# Fitting a helical minibinder to a DUF2147 protein

The site on this DUF2147 domain-containing protein from Sneathiella poses a problem of mixed chemistry. Its strands display hydrophobic side chains among threonines and basic residues, while nearby loops carry aspartates. A binder has to cover the nonpolar surface without burying polar groups that lack a partner.

Target sequence: MRMMAIAAFTLLMMTGTALADKWTGLYQNVDHLDGAIGTLSVVKLEDGSYRIVVTTDALNHCPGGGPGIVTATGREEGDRLIRENVKYKCGDGPFQEGKGGAYMLDTNGVLSTETIFGHTVYFHRVHP

Starting binder, 63 residues in three helices: MKEKYKGMSKEELAKELNKKVQEAGDEYTAEKGEAVMQVAEKAEEDGSMSFAEIMSEVLAILS

Co-folded model of the target and the binder:
Amino acid sequence: MRMMAIAAFTLLMMTGTALADKWTGLYQNVDHLDGAIGTLSVVKLEDGSYRIVVTTDALNHCPGGGPGIVTATGREEGDRLIRENVKYKCGDGPFQEGKGGAYMLDTNGVLSTETIFGHTVYFHRVHP
Amino acid sequence: MKEKYKGMSKEELAKELNKKVQEAGDEYTAEKGEAVMQVAEKAEEDGSMSFAEIMSEVLAILS
């Protein structure tokens, strides 16, 4: 009964310590050459998976490249973070299912992934 | 706070978010990251949320 509330609070505190985690953070796309500018938020969940949210003014999944939102779950596999259960929303349209992919993170905190058009997009860790 | 962003276009909101992220510096915390995640989850469940509503909530968390 009330024991569940205590366990939930404890797990929230451990989520805070997961900020030292390799992937967790706020990242921003700074490569204007591919036309995508966006913010990527990655949070490690209690079960060890990750929640991924991208907001951008030019989403490649969208016809015409308009603003959009991407959500996904992440699964760590070796030196990559695999995007699963990807969904995207173009403007005011509905969330639609998208294709998976992977993020790679280098020693300088630069996170990269390949777009559906084969371009590499770079996000720099802004925090922490 | 959300009223502040009500008149902005989708493109303007996305650019304002980019600006706020750059300005945040060391003030981004785990709590803010979880709050952003919760907005996204709400938007997936509530199909009636507009892009502007979602972005306004995210902007409020990061401001």

Every structure and effect described here comes from a computed prediction of the interface, not from measurement. Each step makes replacements in the parent, the best binder so far.

## Step 1: A14P/A40R

A14P/A40R comes out far behind in the prediction. In the parent, Ala14 on helix 1 rests against target Asp57, and Ala40 on helix 2 against target Val53. The variant cannot be placed reliably. Proline may disrupt the helix, and arginine may be too large for its site.

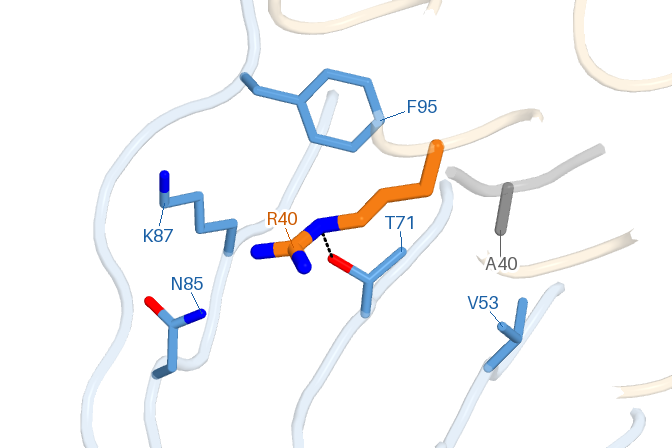
A40R, with the old side chain gray, the new one orange, and target residues including Val53, Thr71 and Phe95 blue. These views use one predicted model apiece and draw its polar contacts as dashes; the text follows the consensus of the predictions, so the two can differ.

## Step 2: M37E/S50A

The prediction puts M37E/S50A behind. Binder Met37 on helix 2 lies against target Leu45 and Arg51, whereas the binder's loop residue Ser50 only grazes target Lys89 and Asp92. No dependable arrangement emerges, possibly because a charge replaces methionine's nonpolar surface.

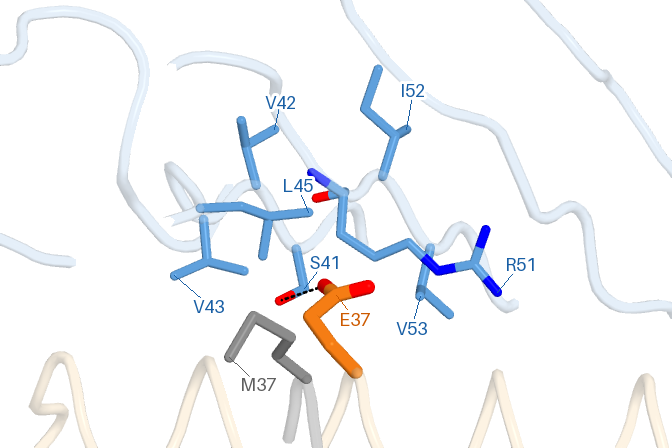
M37E among target residues including Val43, Leu45, Arg51 and Val53.

## Step 3: A14V/G33A/E41D

A14V/G33A/E41D comes out far ahead and becomes the parent. Binder Val14 keeps the contact with target Asp57 and adds Ile37 and Thr56. On helix 2, Asp41 forms a salt bridge with target Arg51, which Glu41 hardly touched, while position 33 stays peripheral. Fuller packing and charge pairing may both help, but their contributions cannot be separated.

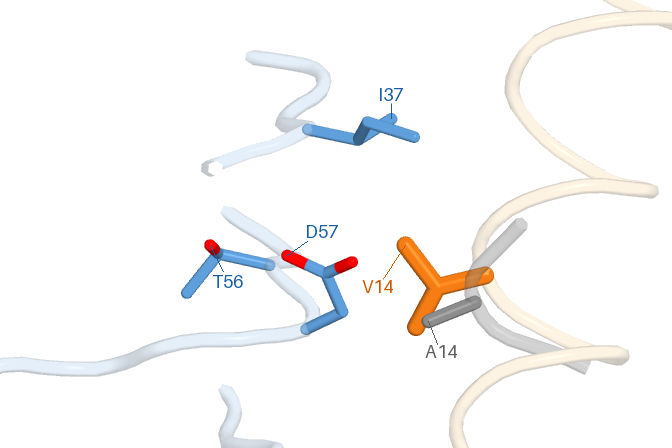
A14V beside target Ile37, Thr56 and Asp57.

## Step 4: K15F/F51N

With K15F/F51N, the design falls far behind. The parent's Lys15 on helix 1 touches target Ile37. Its Phe51 on helix 3 covers target Pro67, Gly68, Ile69 and Gly91, a surface that small, polar asparagine probably cannot span. The variant's placement is uncertain.

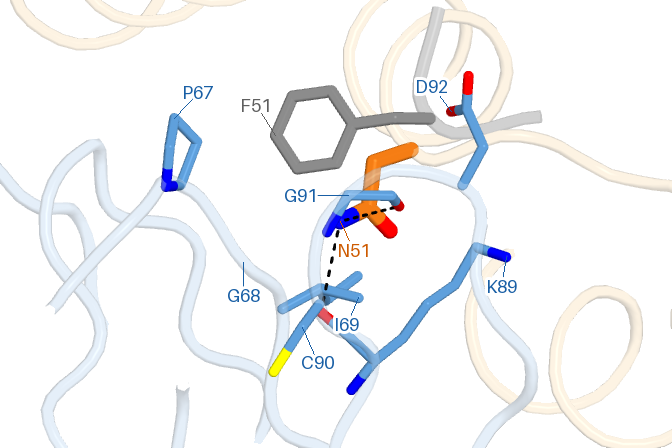
F51N near target Pro67, Gly68, Ile69, Gly91 and Asp92.

## Step 5: V14I/D41L

V14I/D41L lands far behind the parent. Binder Ile14 retains valine's contacts and adds target Pro67, but Leu41 cannot form a salt bridge with target Arg51, and binder Glu44 loses its own bridge to that residue. Leaving the arginine unpaired may outweigh the added packing.

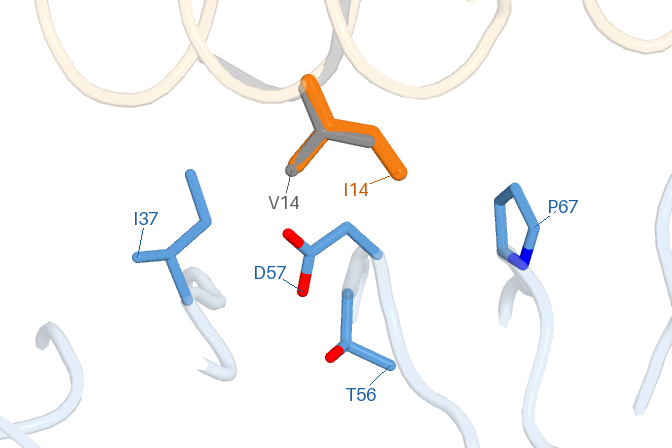
V14I with target Ile37, Thr56, Asp57 and Pro67.

## Step 6: A40N/M55R

A40N/M55R comes out far behind. In the parent, Ala40 meets target Val53, and Met55 on helix 3 meets target Thr55. Both replacements bring polar groups into packing contacts, which could explain why no reliable complex is predicted.

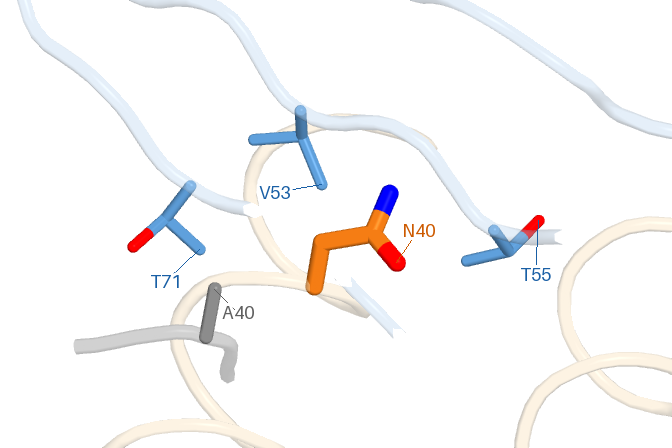
A40N facing target Val53, Thr55 and Thr71.

## Step 7: N18H/V21K

The prediction leaves N18H/V21K far behind. On the parent's helix 1, Asn18 hydrogen-bonds to target Gln28, and Val21 nestles against target Leu26, Gln28 and Val126. Neither new residue holds a lasting contact, and the binder shifts, breaking the salt bridge from its Lys10 to target Asp92. This face of the helix seems to have little room for bulk or charge.

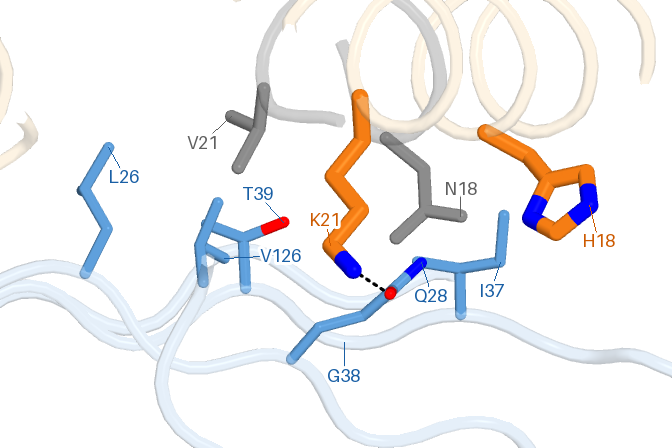
N18H/V21K near target Leu26, Gln28, Ile37 and Val126.

## Step 8: N18A/V36I

N18A/V36I comes out ahead and is carried forward. Binder Ala18 gives up the side-chain hydrogen bond to target Gln28 but keeps the backbone one, and binder Val21 gains a backbone hydrogen bond to target His127. Position 36 on helix 2 has no persistent target contact before or after. Alanine may let helix 1 settle better, or isoleucine may act within the binder.

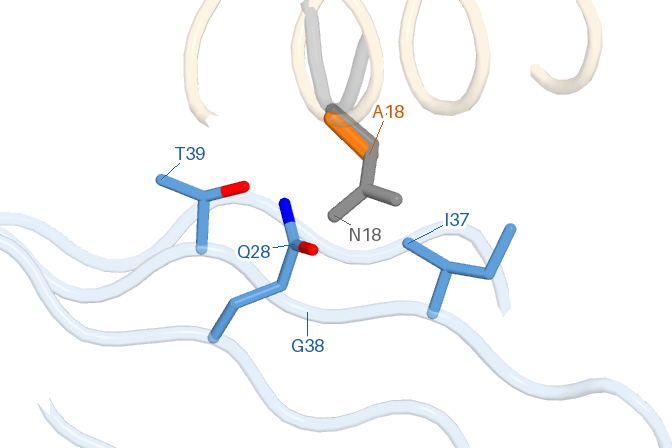
N18A beside target Gln28, Ile37, Gly38 and Thr39.

## Step 9: A18K/V21D/E44R

A18K/V21D/E44R drops far behind. Charges replace binder Ala18 and Val21 near target Gln28 and Leu26. On helix 2, Glu44, which pairs with target Arg51 and Lys87, becomes positive. Charge burial and repulsion are both plausible, though the complex is too uncertain to show either.

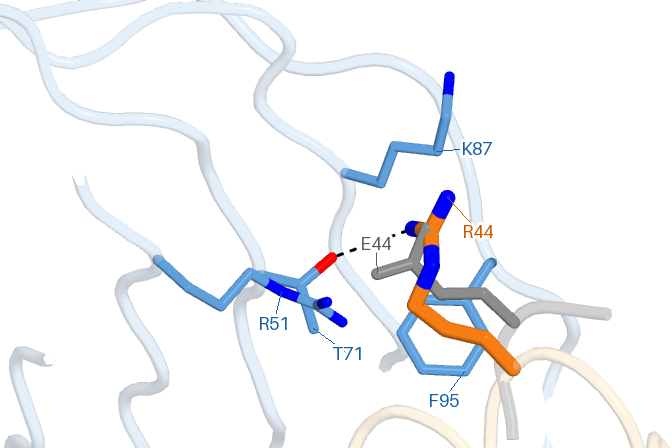
E44R with target Arg51, Thr71, Lys87 and Phe95.

## Step 10: V21A/A24I/D41E

V21A/A24I/D41E comes out about level, so the parent stays. Binder Ala21 retains only target Leu26, Ile24 on helix 1 loosens the contact with target His127, and Glu41 loses the bridge to target Arg51. The contacts do not explain why this costs so little, but neither Val21 nor Asp41 appears indispensable.

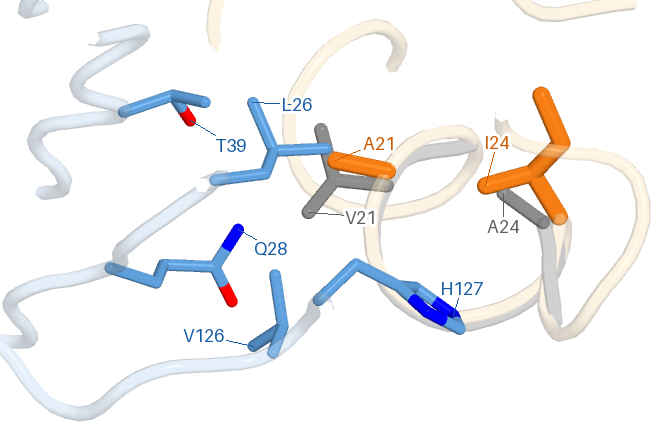
V21A/A24I near target Leu26, Val126 and His127.

## Step 11: M37F/D41E

M37F/D41E falls behind in the prediction. Binder Phe37 keeps methionine's contacts with target Arg51 and Val53 but loses Ser41, Val42 and Val43. The salt bridges from binder positions 41 and 44 also disappear. Since D41E was tolerated in step 10, the rigid ring is the likelier cause, although the accompanying replacements differ.

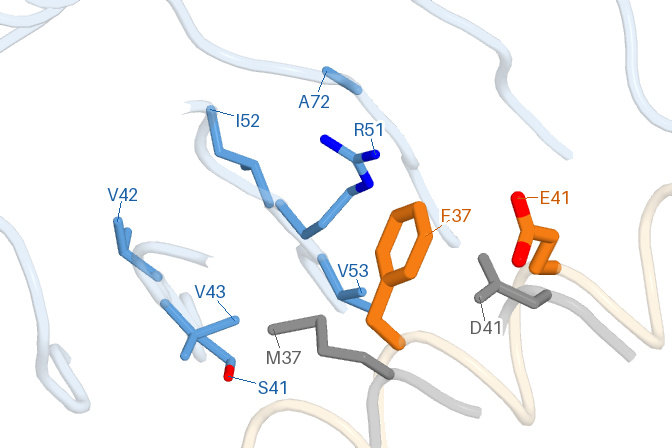
M37F/D41E alongside target Ser41, Val42, Val43, Arg51 and Val53.

## Step 12: Q22H/S50Q/F51E

The Q22H/S50Q/F51E variant ends up far behind. The parent's Gln22 on helix 1 hydrogen-bonds to target Gln28, and its Ser50 is marginal. As in step 4, a variant lacking the Phe51 ring has no trustworthy placement. Glutamate there may also repel target Asp92.

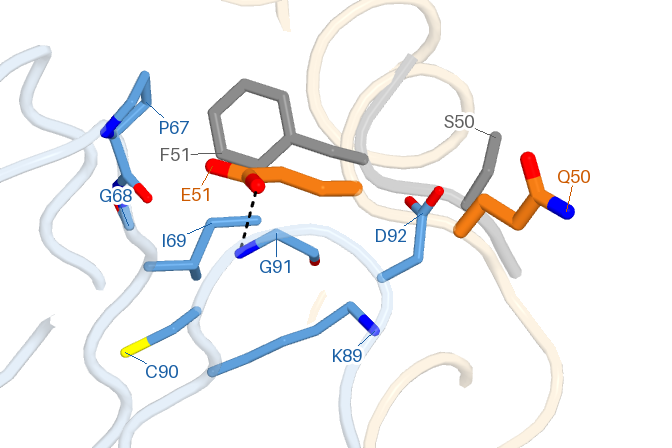
S50Q/F51E near target Pro67, Ile69, Lys89 and Asp92.

## Step 13: K10Q/E44I/I54P

K10Q/E44I/I54P comes out far behind. On helix 1, Gln10 reduces the salt bridge with target Asp92 to a hydrogen bond. Binder Ile44 still packs, but forfeits the polar links to target Arg51, Lys87 and Thr71. The parent's Ile54 lies against target Ile69 and Lys89, whereas proline only brushes Ile69 and may distort helix 3.

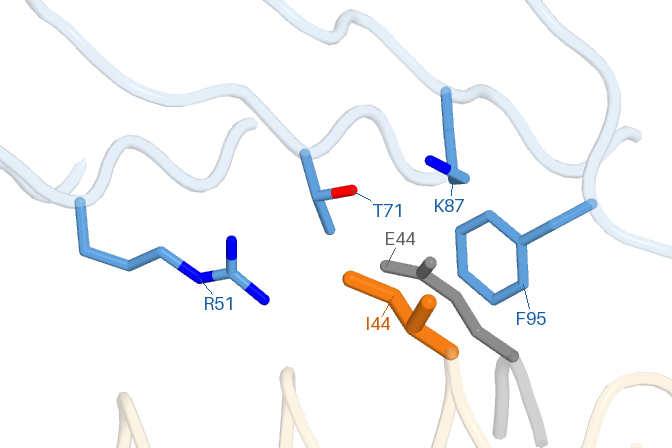
E44I facing target Arg51, Thr71, Lys87 and Phe95.

## Step 14: L17F/V58L

The prediction puts L17F/V58L ahead, making it the parent. On helix 1, Leu17 met target Thr55, but Phe17 lies against target Thr39. On helix 3, Leu58 just reaches Thr55, where valine had no regular contact. Binder Lys15 also gains a salt bridge with target Asp57. Together, the larger side chains may fill the space over the threonines better.

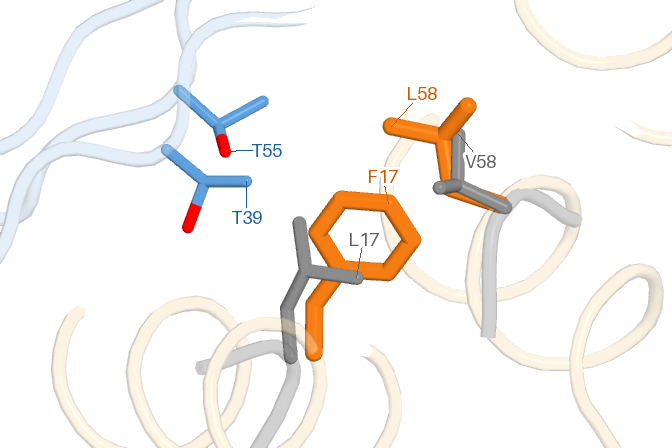
L17F/V58L with target Thr39 and Thr55.

## Step 15: V14L/E44Y

V14L/E44Y comes out behind. Binder Leu14 adds contacts with target Thr55 and Pro67. Binder Tyr44 leans on target Lys87 and Phe95 but lacks glutamate's bridge to Arg51 and hydrogen bond to Thr71. Binder Lys15 loses its bridge too, so extra packing apparently fails to repay the polar losses.

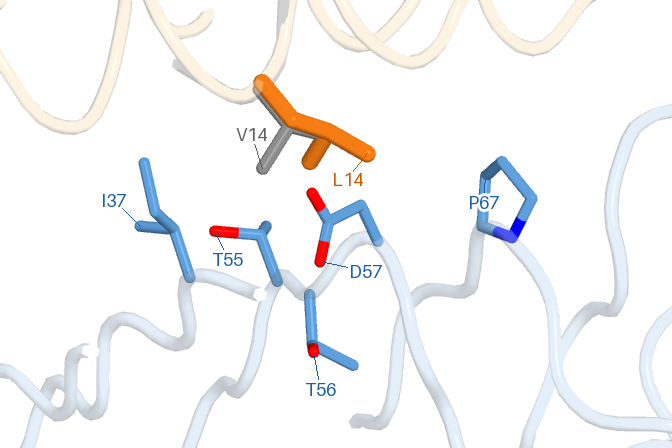
V14L among target Ile37, Thr55, Thr56, Asp57 and Pro67.

## Step 16: A24L/A43V/M55W

With A24L/A43V/M55W, the design falls behind. Binder Leu24 engages target His127 more fully, Val43 on helix 2 keeps alanine's contact with target Phe95, and Trp55 adds target Ile69. However, binder Ala40 parts from target Val53, and binder Phe51 from target Gly68, suggesting that the bulk displaces neighbors.

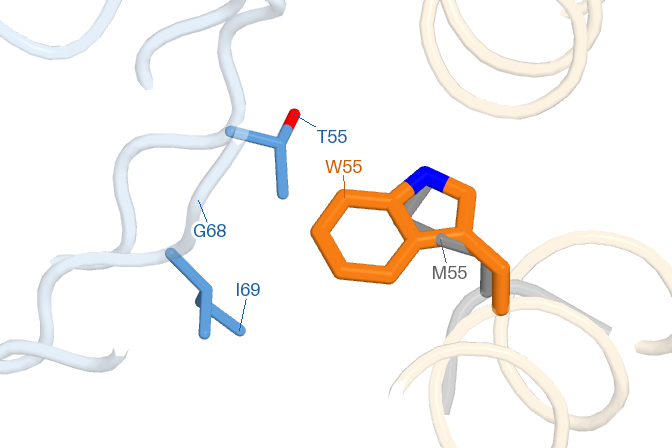
M55W beside target Thr55, Gly68 and Ile69.

## Step 17: E11A/A24L

E11A/A24L is roughly even with the parent and is not kept. On helix 1, Ala11 largely gives up glutamate's packing against target Asp57 and Pro67, while Leu24 firms up the contact with target His127. These effects may cancel, or both may be small.

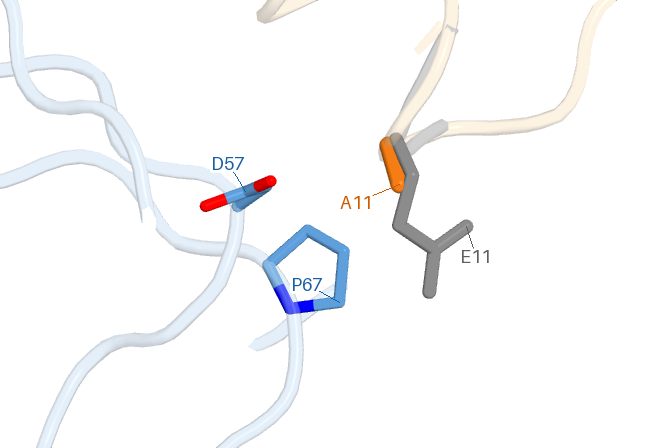
E11A near target Asp57 and Pro67.

## The resulting binder

The best design carries A14V/L17F/N18A/G33A/V36I/E41D/V58L from steps 3, 8 and 14. It comes out far ahead of the start, with a confidently predicted interface.

Final sequence: MKEKYKGMSKEELVKEFAKKVQEAGDEYTAEKAEAIMQVADKAEEDGSMSFAEIMSELLAILS

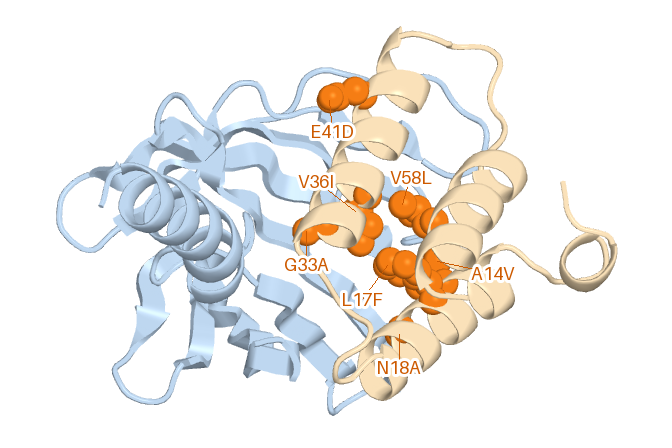
The final complex, with the target pale blue, the binder pale orange, and side chains that differ from the start as orange spheres.

## What this target wants

Because replacements came in groups, preferences at single positions are inferences. On helix 1, the predictions favor Val14 against target Thr56 and Asp57, Phe17 over target Thr39, and small nonpolar residues at 18 and 21. Binder Lys10 and Lys15 pair with target Asp92 and Asp57, and binder Gln22 hydrogen-bonds to target Gln28.

On helix 2, they favor flexible Met37 across the strands, small Ala40 against target Val53, and acids near target Arg51, especially at binder position 44. On helix 3, they favor aromatic Phe51 over target Pro67 through Ile69, supported by the binder's hydrophobic Ile54 and Met55.

The predictions disfavor proline in these helices, charged or strongly polar groups at binder positions 21, 37, 40, 51 and 55, and extra bulk gained at the expense of salt bridges or neighboring contacts.